Editing a nanobody against a bacterial YlxP-like protein

The target was a YlxP-like protein from bacteria, possibly a single domain of it. The site lay near its C-terminus, along a β-strand and the neighbouring loop and helix.

Target sequence: MKNNTCIIGSLVFEIEIPDAFSLKEKRRVLNSLKTKIKNKFNVSISEIGEKDIWNRSVLAVVTVSDSRNFVDEILQKVVNFFENFAYINILSIREEIL

The binder was a nanobody, and its residues are numbered sequentially along the chain, not by an antibody scheme.

Starting sequence: QVQLQESGGGLVQAGSSLRLACAATGSVSRIDSMGWYRQAPGKQRGMVAIISSDGSTDYADSVKGRFTISRDNAKNTVYLQMNSLKPEDTATYYCHAKIEYYEDGILIRLYYWGQGTQVTVSS

Here is the predicted structure of the unmutated complex.
Amino acid sequence: MKNNTCIIGSLVFEIEIPDAFSLKEKRRVLNSLKTKIKNKFNVSISEIGEKDIWNRSVLAVVTVSDSRNFVDEILQKVVNFFENFAYINILSIREEIL
Amino acid sequence: QVQLQESGGGLVQAGSSLRLACAATGSVSRIDSMGWYRQAPGKQRGMVAIISSDGSTDYADSVKGRFTISRDNAKNTVYLQMNSLKPEDTATYYCHAKIEYYEDGILIRLYYWGQGTQVTVSS
Repeated sequence: MKNNTCIIGSLVFEIEIPDAFSLKEKRRVLNSLKTKIKNKFNVSISEIGEKDIWNRSVLAVVTVSDSRNFVDEILQKVVNFFENFAYINILSIREEIL
Repeated sequence: QVQLQESGGGLVQAGSSLRLACAATGSVSRIDSMGWYRQAPGKQRGMVAIISSDGSTDYADSVKGRFTISRDNAKNTVYLQMNSLKPEDTATYYCHAKIEYYEDGILIRLYYWGQGTQVTVSS
């Protein structure tokens, strides 16, 4: 059986939404972010924590490829996008490539 | 933990200078870089200037030659000297600090932000 290369890249963002004062306001910000990420990058994105806290969120982003260089590039571009996205402050990022 | 306090913002006329300061407290020896981002209403937040712990600097193209970032290690304070200010420099300026390290093969980035100081440049 051939050994197929499968490189998985993941990011887990802990973020703050300082100007959100309701879950509705938080979801508007997160939906905008998720939509822009999905339109610009070939990744999966989901809120995985702090769902009931209106000024915080934990978001996971995952991509897969047969190329480590491609995964590295996509993860870096996603991090840059988050760093420049209005209305959020990044608190931490955990980055892993498997 | 790192706490950041900005100062030095204000209202000035085009062509003027301002100097922003950002004092860091807490785990300051672990900081890998500090600097400034800015955000005008309705615009994306953007990097302005970053100074790394080794002293290297990076600037946005729009401020090169006009702005200078520096660090006073004794006070754990970074400064942004802003010369030849233009109306398009009007924004809230945020101090930023980053700690970056590996834990069990995982790259961890910790970000710290100040509350922001307003800079308004009138024509």

All structures and outcomes here were computed, and none has been verified by experiment.

At the start, the binder's CDR3 ran alongside the target strand. Its Leu107, Arg109 and Tyr111 made backbone hydrogen bonds with the target's Glu95, Ile93 and Leu91 respectively. Its Ile106 and Ile108 rested on target Arg94, while framework Arg45 and Trp113 hydrogen-bonded to target Asn89 and the backbone of target Ile90. Each step was compared with the parent, meaning the best design up to that point.

The first step was L110E, and the modelled interface improved. The binder's leucine had only grazed the target's Leu91 and Ser92, and the glutamate did the same, so the contacts did not explain the gain. A charged side chain may simply suit a position with so little burial against the target. This design became the parent.

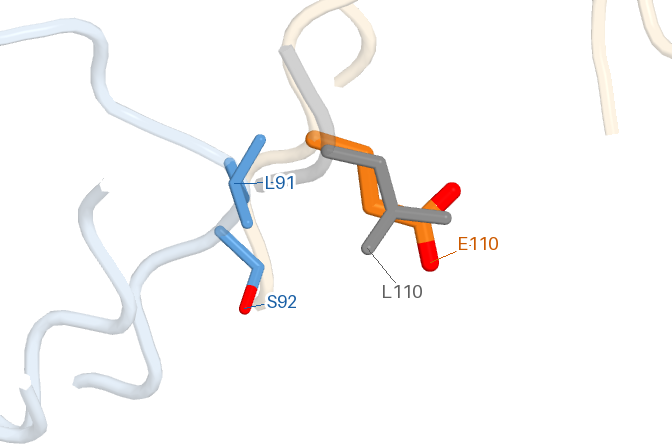
L110E beside target Leu91 and Ser92, with the old side chain in gray, the new one in orange and the target's residues in blue. Each close-up shows one of several predicted models, with close polar atoms joined by dashes; a bond that most other predictions lack is treated as absent in the text.

Next came R109G+E110R+Y111N, which scored far below the parent. The model could not place this binder with confidence, so there were no new contacts to read. In the parent, Arg109 had lain against the target's Val79 and Ile93 and formed a salt bridge with its Glu95. Tyr111 had hydrogen-bonded to target Glu83 and covered target Ile90 and Ile93. Removing both large side chains probably cost a great deal, although the charge reversal at 110 could have contributed.

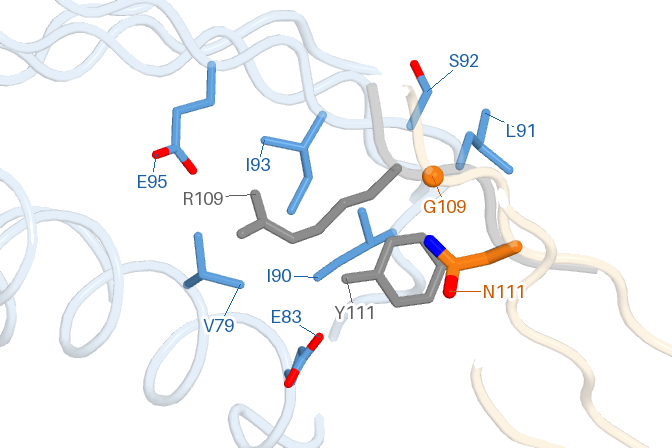
R109G and Y111N, with the variant laid onto the parent's pose, near target Val79, Glu83, Ile90, Ile93 and Glu95.

I108V+R109K+Y111L also underperformed badly in silico. The pose shifted, though the binder's valine still touched target Arg94. Lysine kept the positive charge at 109 but lost the target's Glu95 and Val79, and leucine at 111 kept hydrophobic contacts but lost target Glu83. Elsewhere, binder Lys98 gave up a salt bridge to that same Glu83, and binder Gln44 left target Ala86. A new salt bridge from binder Glu103 to target Arg94 did not make up the difference. Similar charge or hydrophobicity was apparently not enough for this set of replacements.

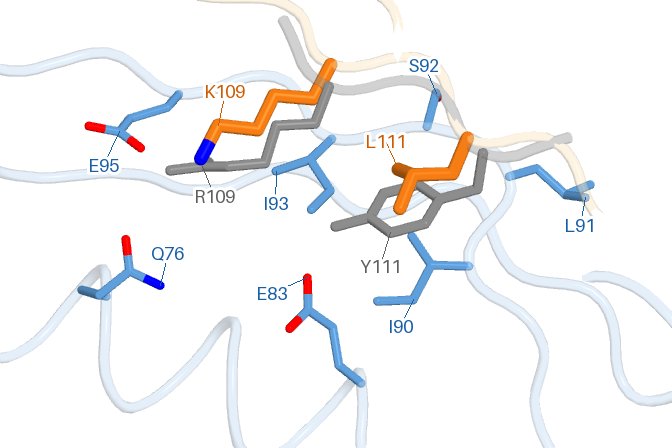
R109K and Y111L among target Gln76, Glu83, Ile90, Ile93 and Glu95.

With R109I+E110Q, the modelled interface deteriorated. The binder's isoleucine retained the backbone bond and the packing with target Ile93, but it neither reached target Val79 nor paired with target Glu95. Arginine can do both because it has a long aliphatic stem and a charged tip. That loss was a plausible cause, but glutamine, still only brushing the target, had also removed the charge at 110.

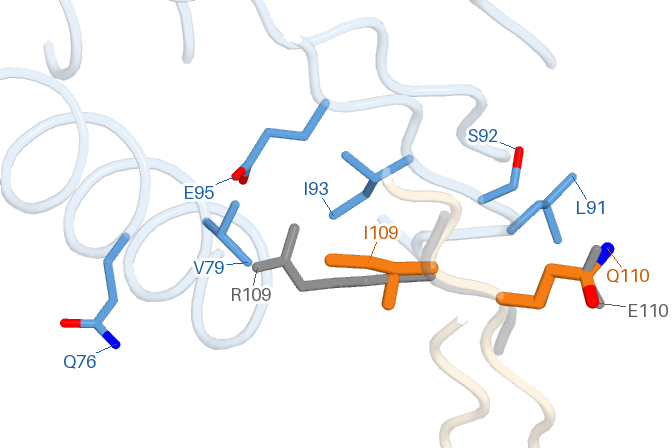
R109I and E110Q near target Val79, Leu91, Ser92, Ile93 and Glu95.

The step after that, D58T, scored about level with the parent. This CDR2 position had no lasting contact with the target as either aspartate or threonine, which fitted the lack of effect. The parent was kept.

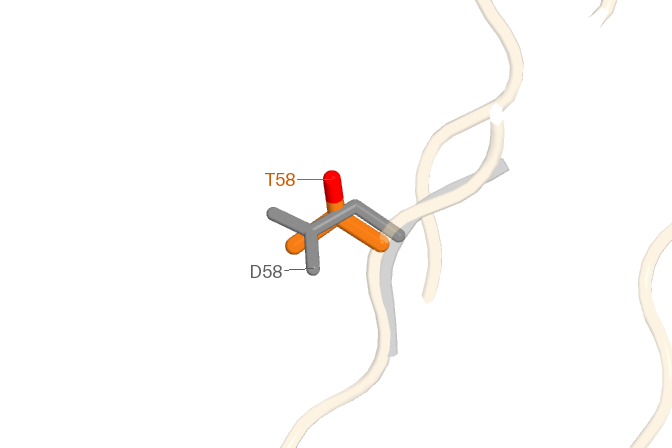
D58T, with no target residue close enough to be drawn.

I106V likewise left the score essentially unchanged. The binder's valine lay against the target's Arg94 and Glu96 just as isoleucine had, suggesting that the extra carbon was dispensable. The edit was not carried forward.

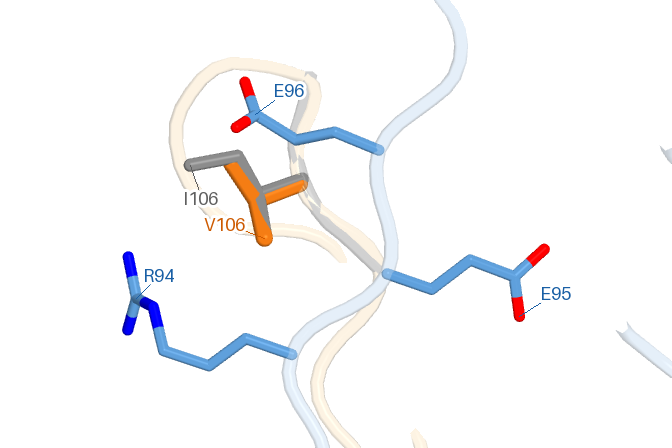
I106V beside target Arg94, Glu95 and Glu96.

I108Q+E110V was far inferior by the score. Yet glutamine still rested on target Arg94, valine still skimmed target Leu91 and Ser92, and binder Trp113 gained a contact with target Asn89. The contacts did not account for the drop. The pair had replaced a β-branched residue, a type that favors strands, at 108 and removed the glutamate at 110, and either could have mattered.

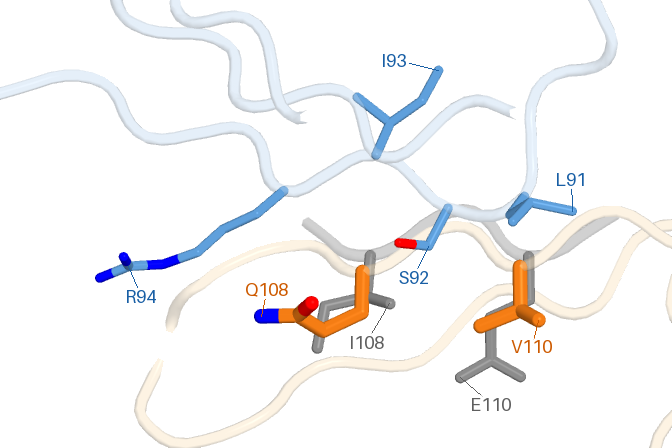
I108Q and E110V opposite target Leu91, Ser92, Ile93 and Arg94.

For L107R+R109L+Y111I, the modelled interface deteriorated sharply. The binder's new Arg107 took over the salt bridge to target Glu95, while Leu109 lost that bridge and the contact with target Val79. Ile111 kept its packing on target Ile90 but reached neither target Glu83 nor Ile93. All three backbone pairings survived, binder Glu103 paired with target Arg94, and binder Trp113 engaged target Asn89 and Ile90. Strand pairing and new contacts elsewhere thus seemed unable to replace the side chains that had reached across to the target's helix.

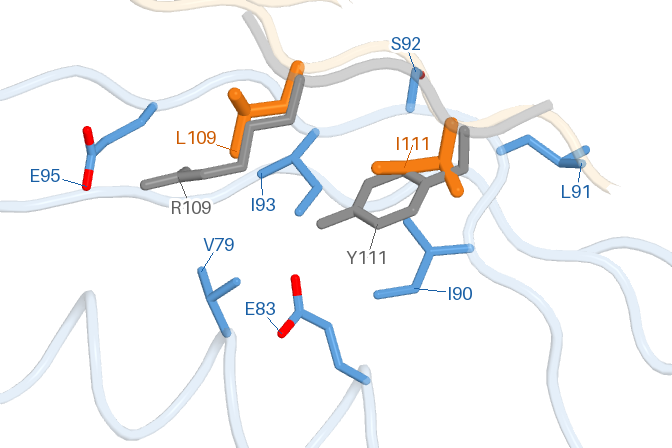
R109L and Y111I facing target Val79, Glu83, Ile90, Ile93 and Glu95.

Y111F, made on its own, scored below the parent. Phenylalanine is tyrosine without the hydroxyl, so this was an informative comparison. The ring still covered the target's Ile90 and Ile93 and added its Leu91 and Ser92, but the hydrogen bond and packing with its Glu83 disappeared. So did the links from binder Lys98 to target Glu83 and from binder Arg45 to target Asn89, along with the packing of binder Arg109 on target Ile93. The hydroxyl appeared to help hold a wider network in place.

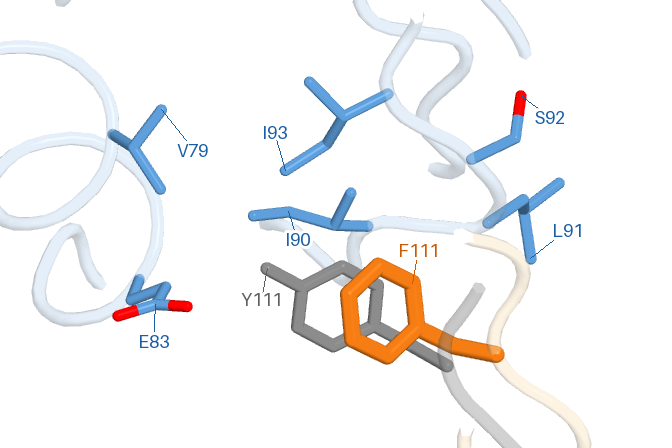
Y111F near target Glu83, Ile90, Leu91, Ser92 and Ile93.

E110W underperformed the parent in silico. Tryptophan made real contact with target Ser92, which glutamate had hardly touched, but the salt bridge between binder Lys98 and target Glu83 was lost. A small polar serine offers little to a large aromatic ring, so the added contact was probably worth less than what was given up.

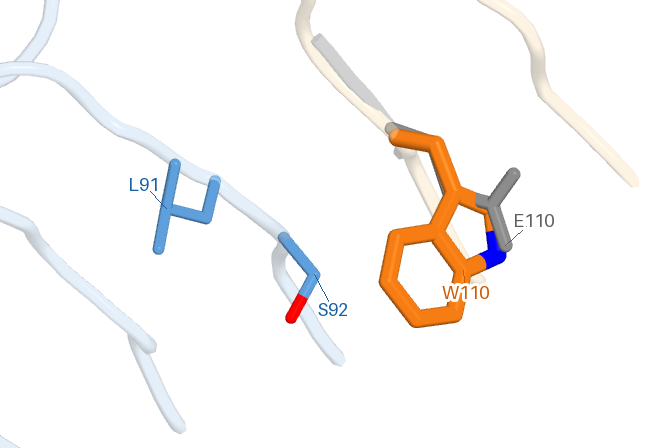
E110W beside target Leu91 and Ser92.

Then I106L+I108D scored well below the parent, by a large margin. Leucine preserved the contacts with the target's Arg94 and Glu96, while aspartate exchanged packing on that arginine for a salt bridge. Although this sounds favorable, exposed salt bridges often contribute little, and aspartate is a poor strand former. The edit at 108 was therefore the likelier cause, but the two were not separated.

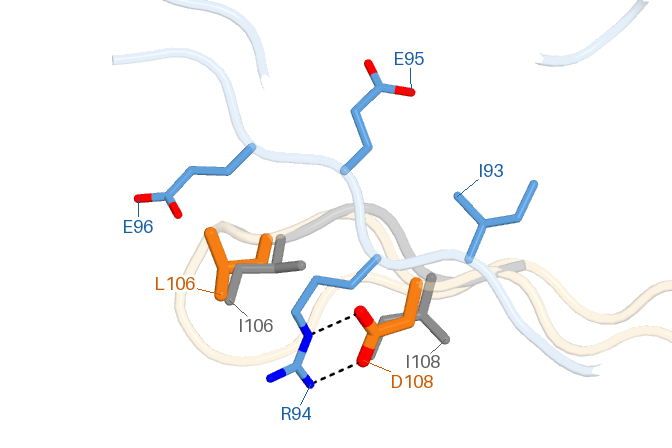
I106L and I108D near target Ile93, Arg94, Glu95 and Glu96.

I106R was inferior by the score. The binder adopted a different pose, in which the arginine formed a salt bridge with target Glu96 and touched target Leu98, but also came close to the positive charge of target Arg94. Isoleucine and valine had both sat comfortably against this oppositely charged pair. A charged side chain here probably could not attract one without being repelled by the other.

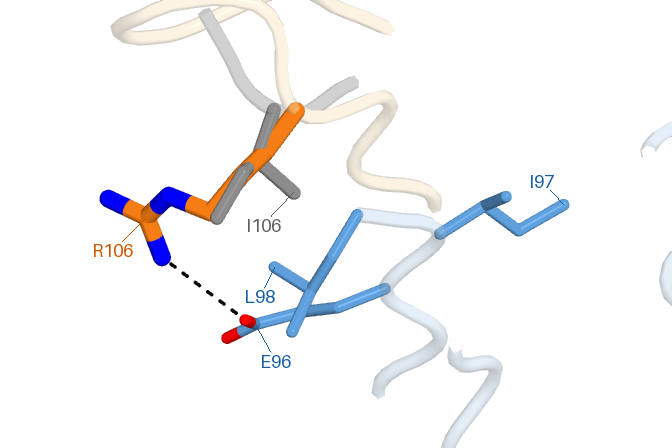
I106R, with the old binder laid onto the new pose, near target Glu96, Ile97 and Leu98.

E110H+Y111V underperformed heavily in silico. Histidine stayed at the fringe of the interface, as glutamate had. Valine kept the backbone bond to target Leu91 and the contact with target Ile90, but lost target Glu83 and Ile93. Binder Trp113 again picked up target Asn89 and Ile90, without rescuing the design. The result was consistent with a need for tyrosine's reach, although both edits may have played a part.

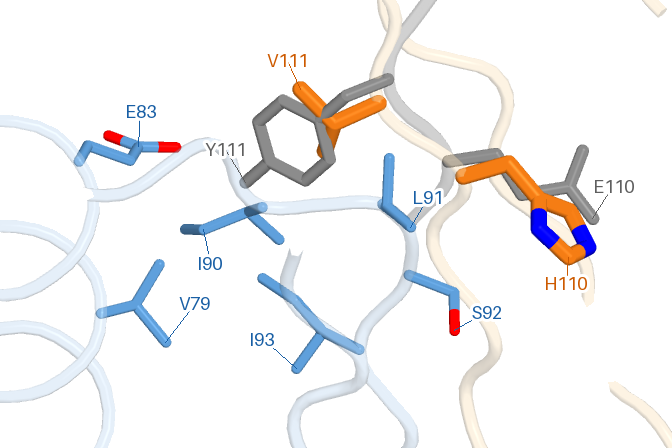
E110H and Y111V near target Glu83, Ile90, Leu91, Ser92 and Ile93.

D32S+L107F outperformed the parent in silico. Position 32, in the binder's CDR1, had no stable target contact before or after. Phenylalanine at 107 kept leucine's backbone bond and packing with target Glu95. Its ring may have covered the glutamate's stem more fully, or removing the aspartate may have helped indirectly, but the contacts could not distinguish these possibilities. Both edits went into the new parent.

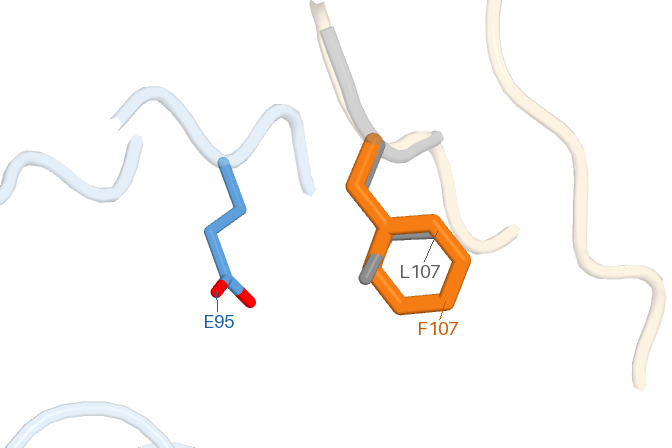
L107F against target Glu95.

M34I+D58T+I99L scored above that parent in turn. None of these binder positions, one in each CDR, made steady contact with the target in either form, so any benefit was presumably indirect, perhaps through the nanobody's internal packing. D58T alone had been neutral on an earlier parent, which hinted at the other two edits without isolating either. All three were carried forward.

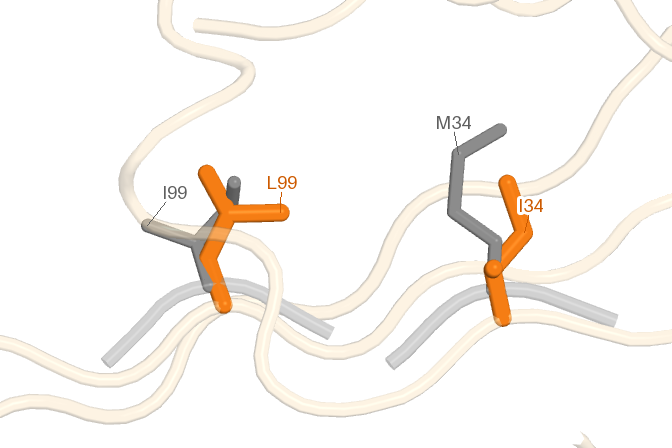
M34I and I99L, with no target residue near enough to be drawn.

With Y111G, the modelled interface deteriorated severely. Glycine has no side chain, and the binder lost this position's contacts with target Glu83 and Ile90 and its packing on target Ile93. The pose changed, and residue 111 now made its backbone bond to target Ile93 in place of Leu91. This suggested that the tyrosine helped set the register of the paired strands.

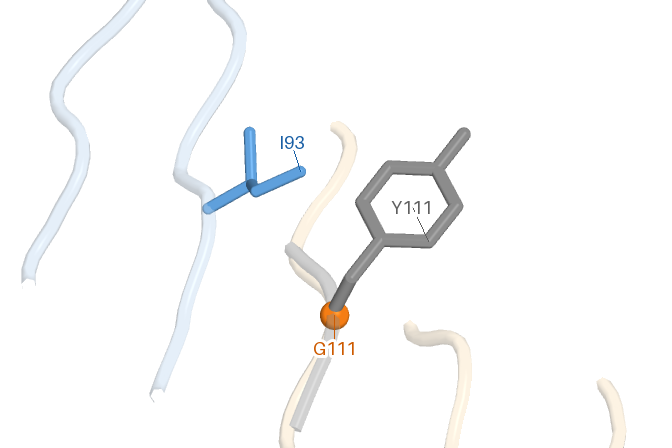
Y111G, with the old binder laid onto the new pose, beside target Ile93.

Y111F, tried again on the current parent, was far inferior by the score. The ring kept the target's Ile90 and Ile93, and the backbone bond to its Leu91 held, but its Glu83 was once more left behind. Binder Gln44 also lost a hydrogen bond to target Tyr87. Removing one hydroxyl had now been unfavorable in two backgrounds, supporting the inference that the bond to Glu83 mattered.

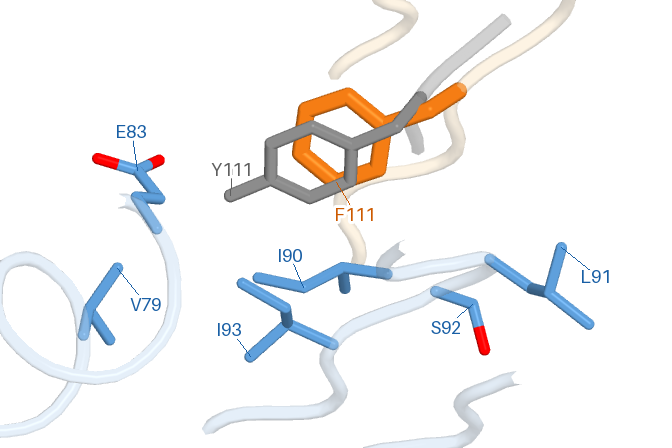
Y111F near target Val79, Glu83, Ile90, Leu91 and Ile93.

The best design overall was thus the one from step fifteen, carrying D32S+M34I+D58T+I99L+L107F+L110E. It scored far above the starting nanobody, and its interface was predicted with confidence.

Final sequence: QVQLQESGGGLVQAGSSLRLACAATGSVSRISSIGWYRQAPGKQRGMVAIISSDGSTTYADSVKGRFTISRDNAKNTVYLQMNSLKPEDTATYYCHAKLEYYEDGIFIREYYWGQGTQVTVSS

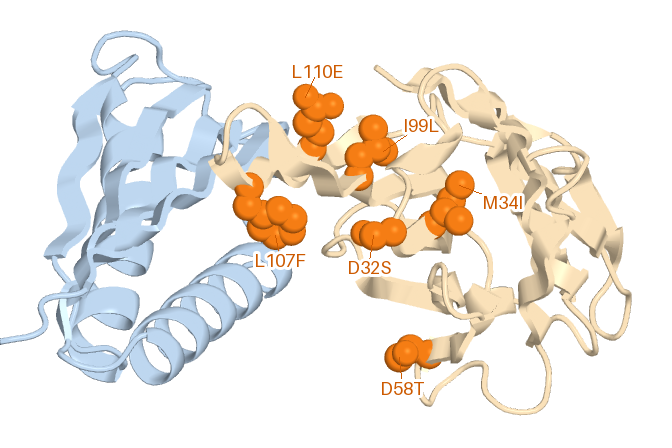
The final complex, with the target in pale blue, the binder in pale orange and the side chains that differ from the start as orange spheres.

For this target, the predictions favored a CDR3 that paired through binder positions 107, 109 and 111 with the backbone of target Glu95, Ile93 and Leu91. The clearest preference was for tyrosine at 111, with its ring on target Ile90 and Ile93 and its hydroxyl at target Glu83. Arginine at 109, spanning target Val79, Ile93 and Glu95, also appeared important, though it was never changed alone. Around these, binder Lys98, Arg45 and Gln44 supplied polar links to target Glu83, Asn89 and Tyr87 respectively.

The predictions also favored a modest aliphatic side chain at binder position 106, leucine or phenylalanine at 107, and glutamate over leucine or tryptophan at 110. Isoleucine was the safest choice at 108, where replacements came only in combinations that scored poorly. They argued against arginine at 106, against shortening 109 or 111, and against giving up the tyrosine's hydroxyl, even where extra packing or a new salt bridge came in exchange.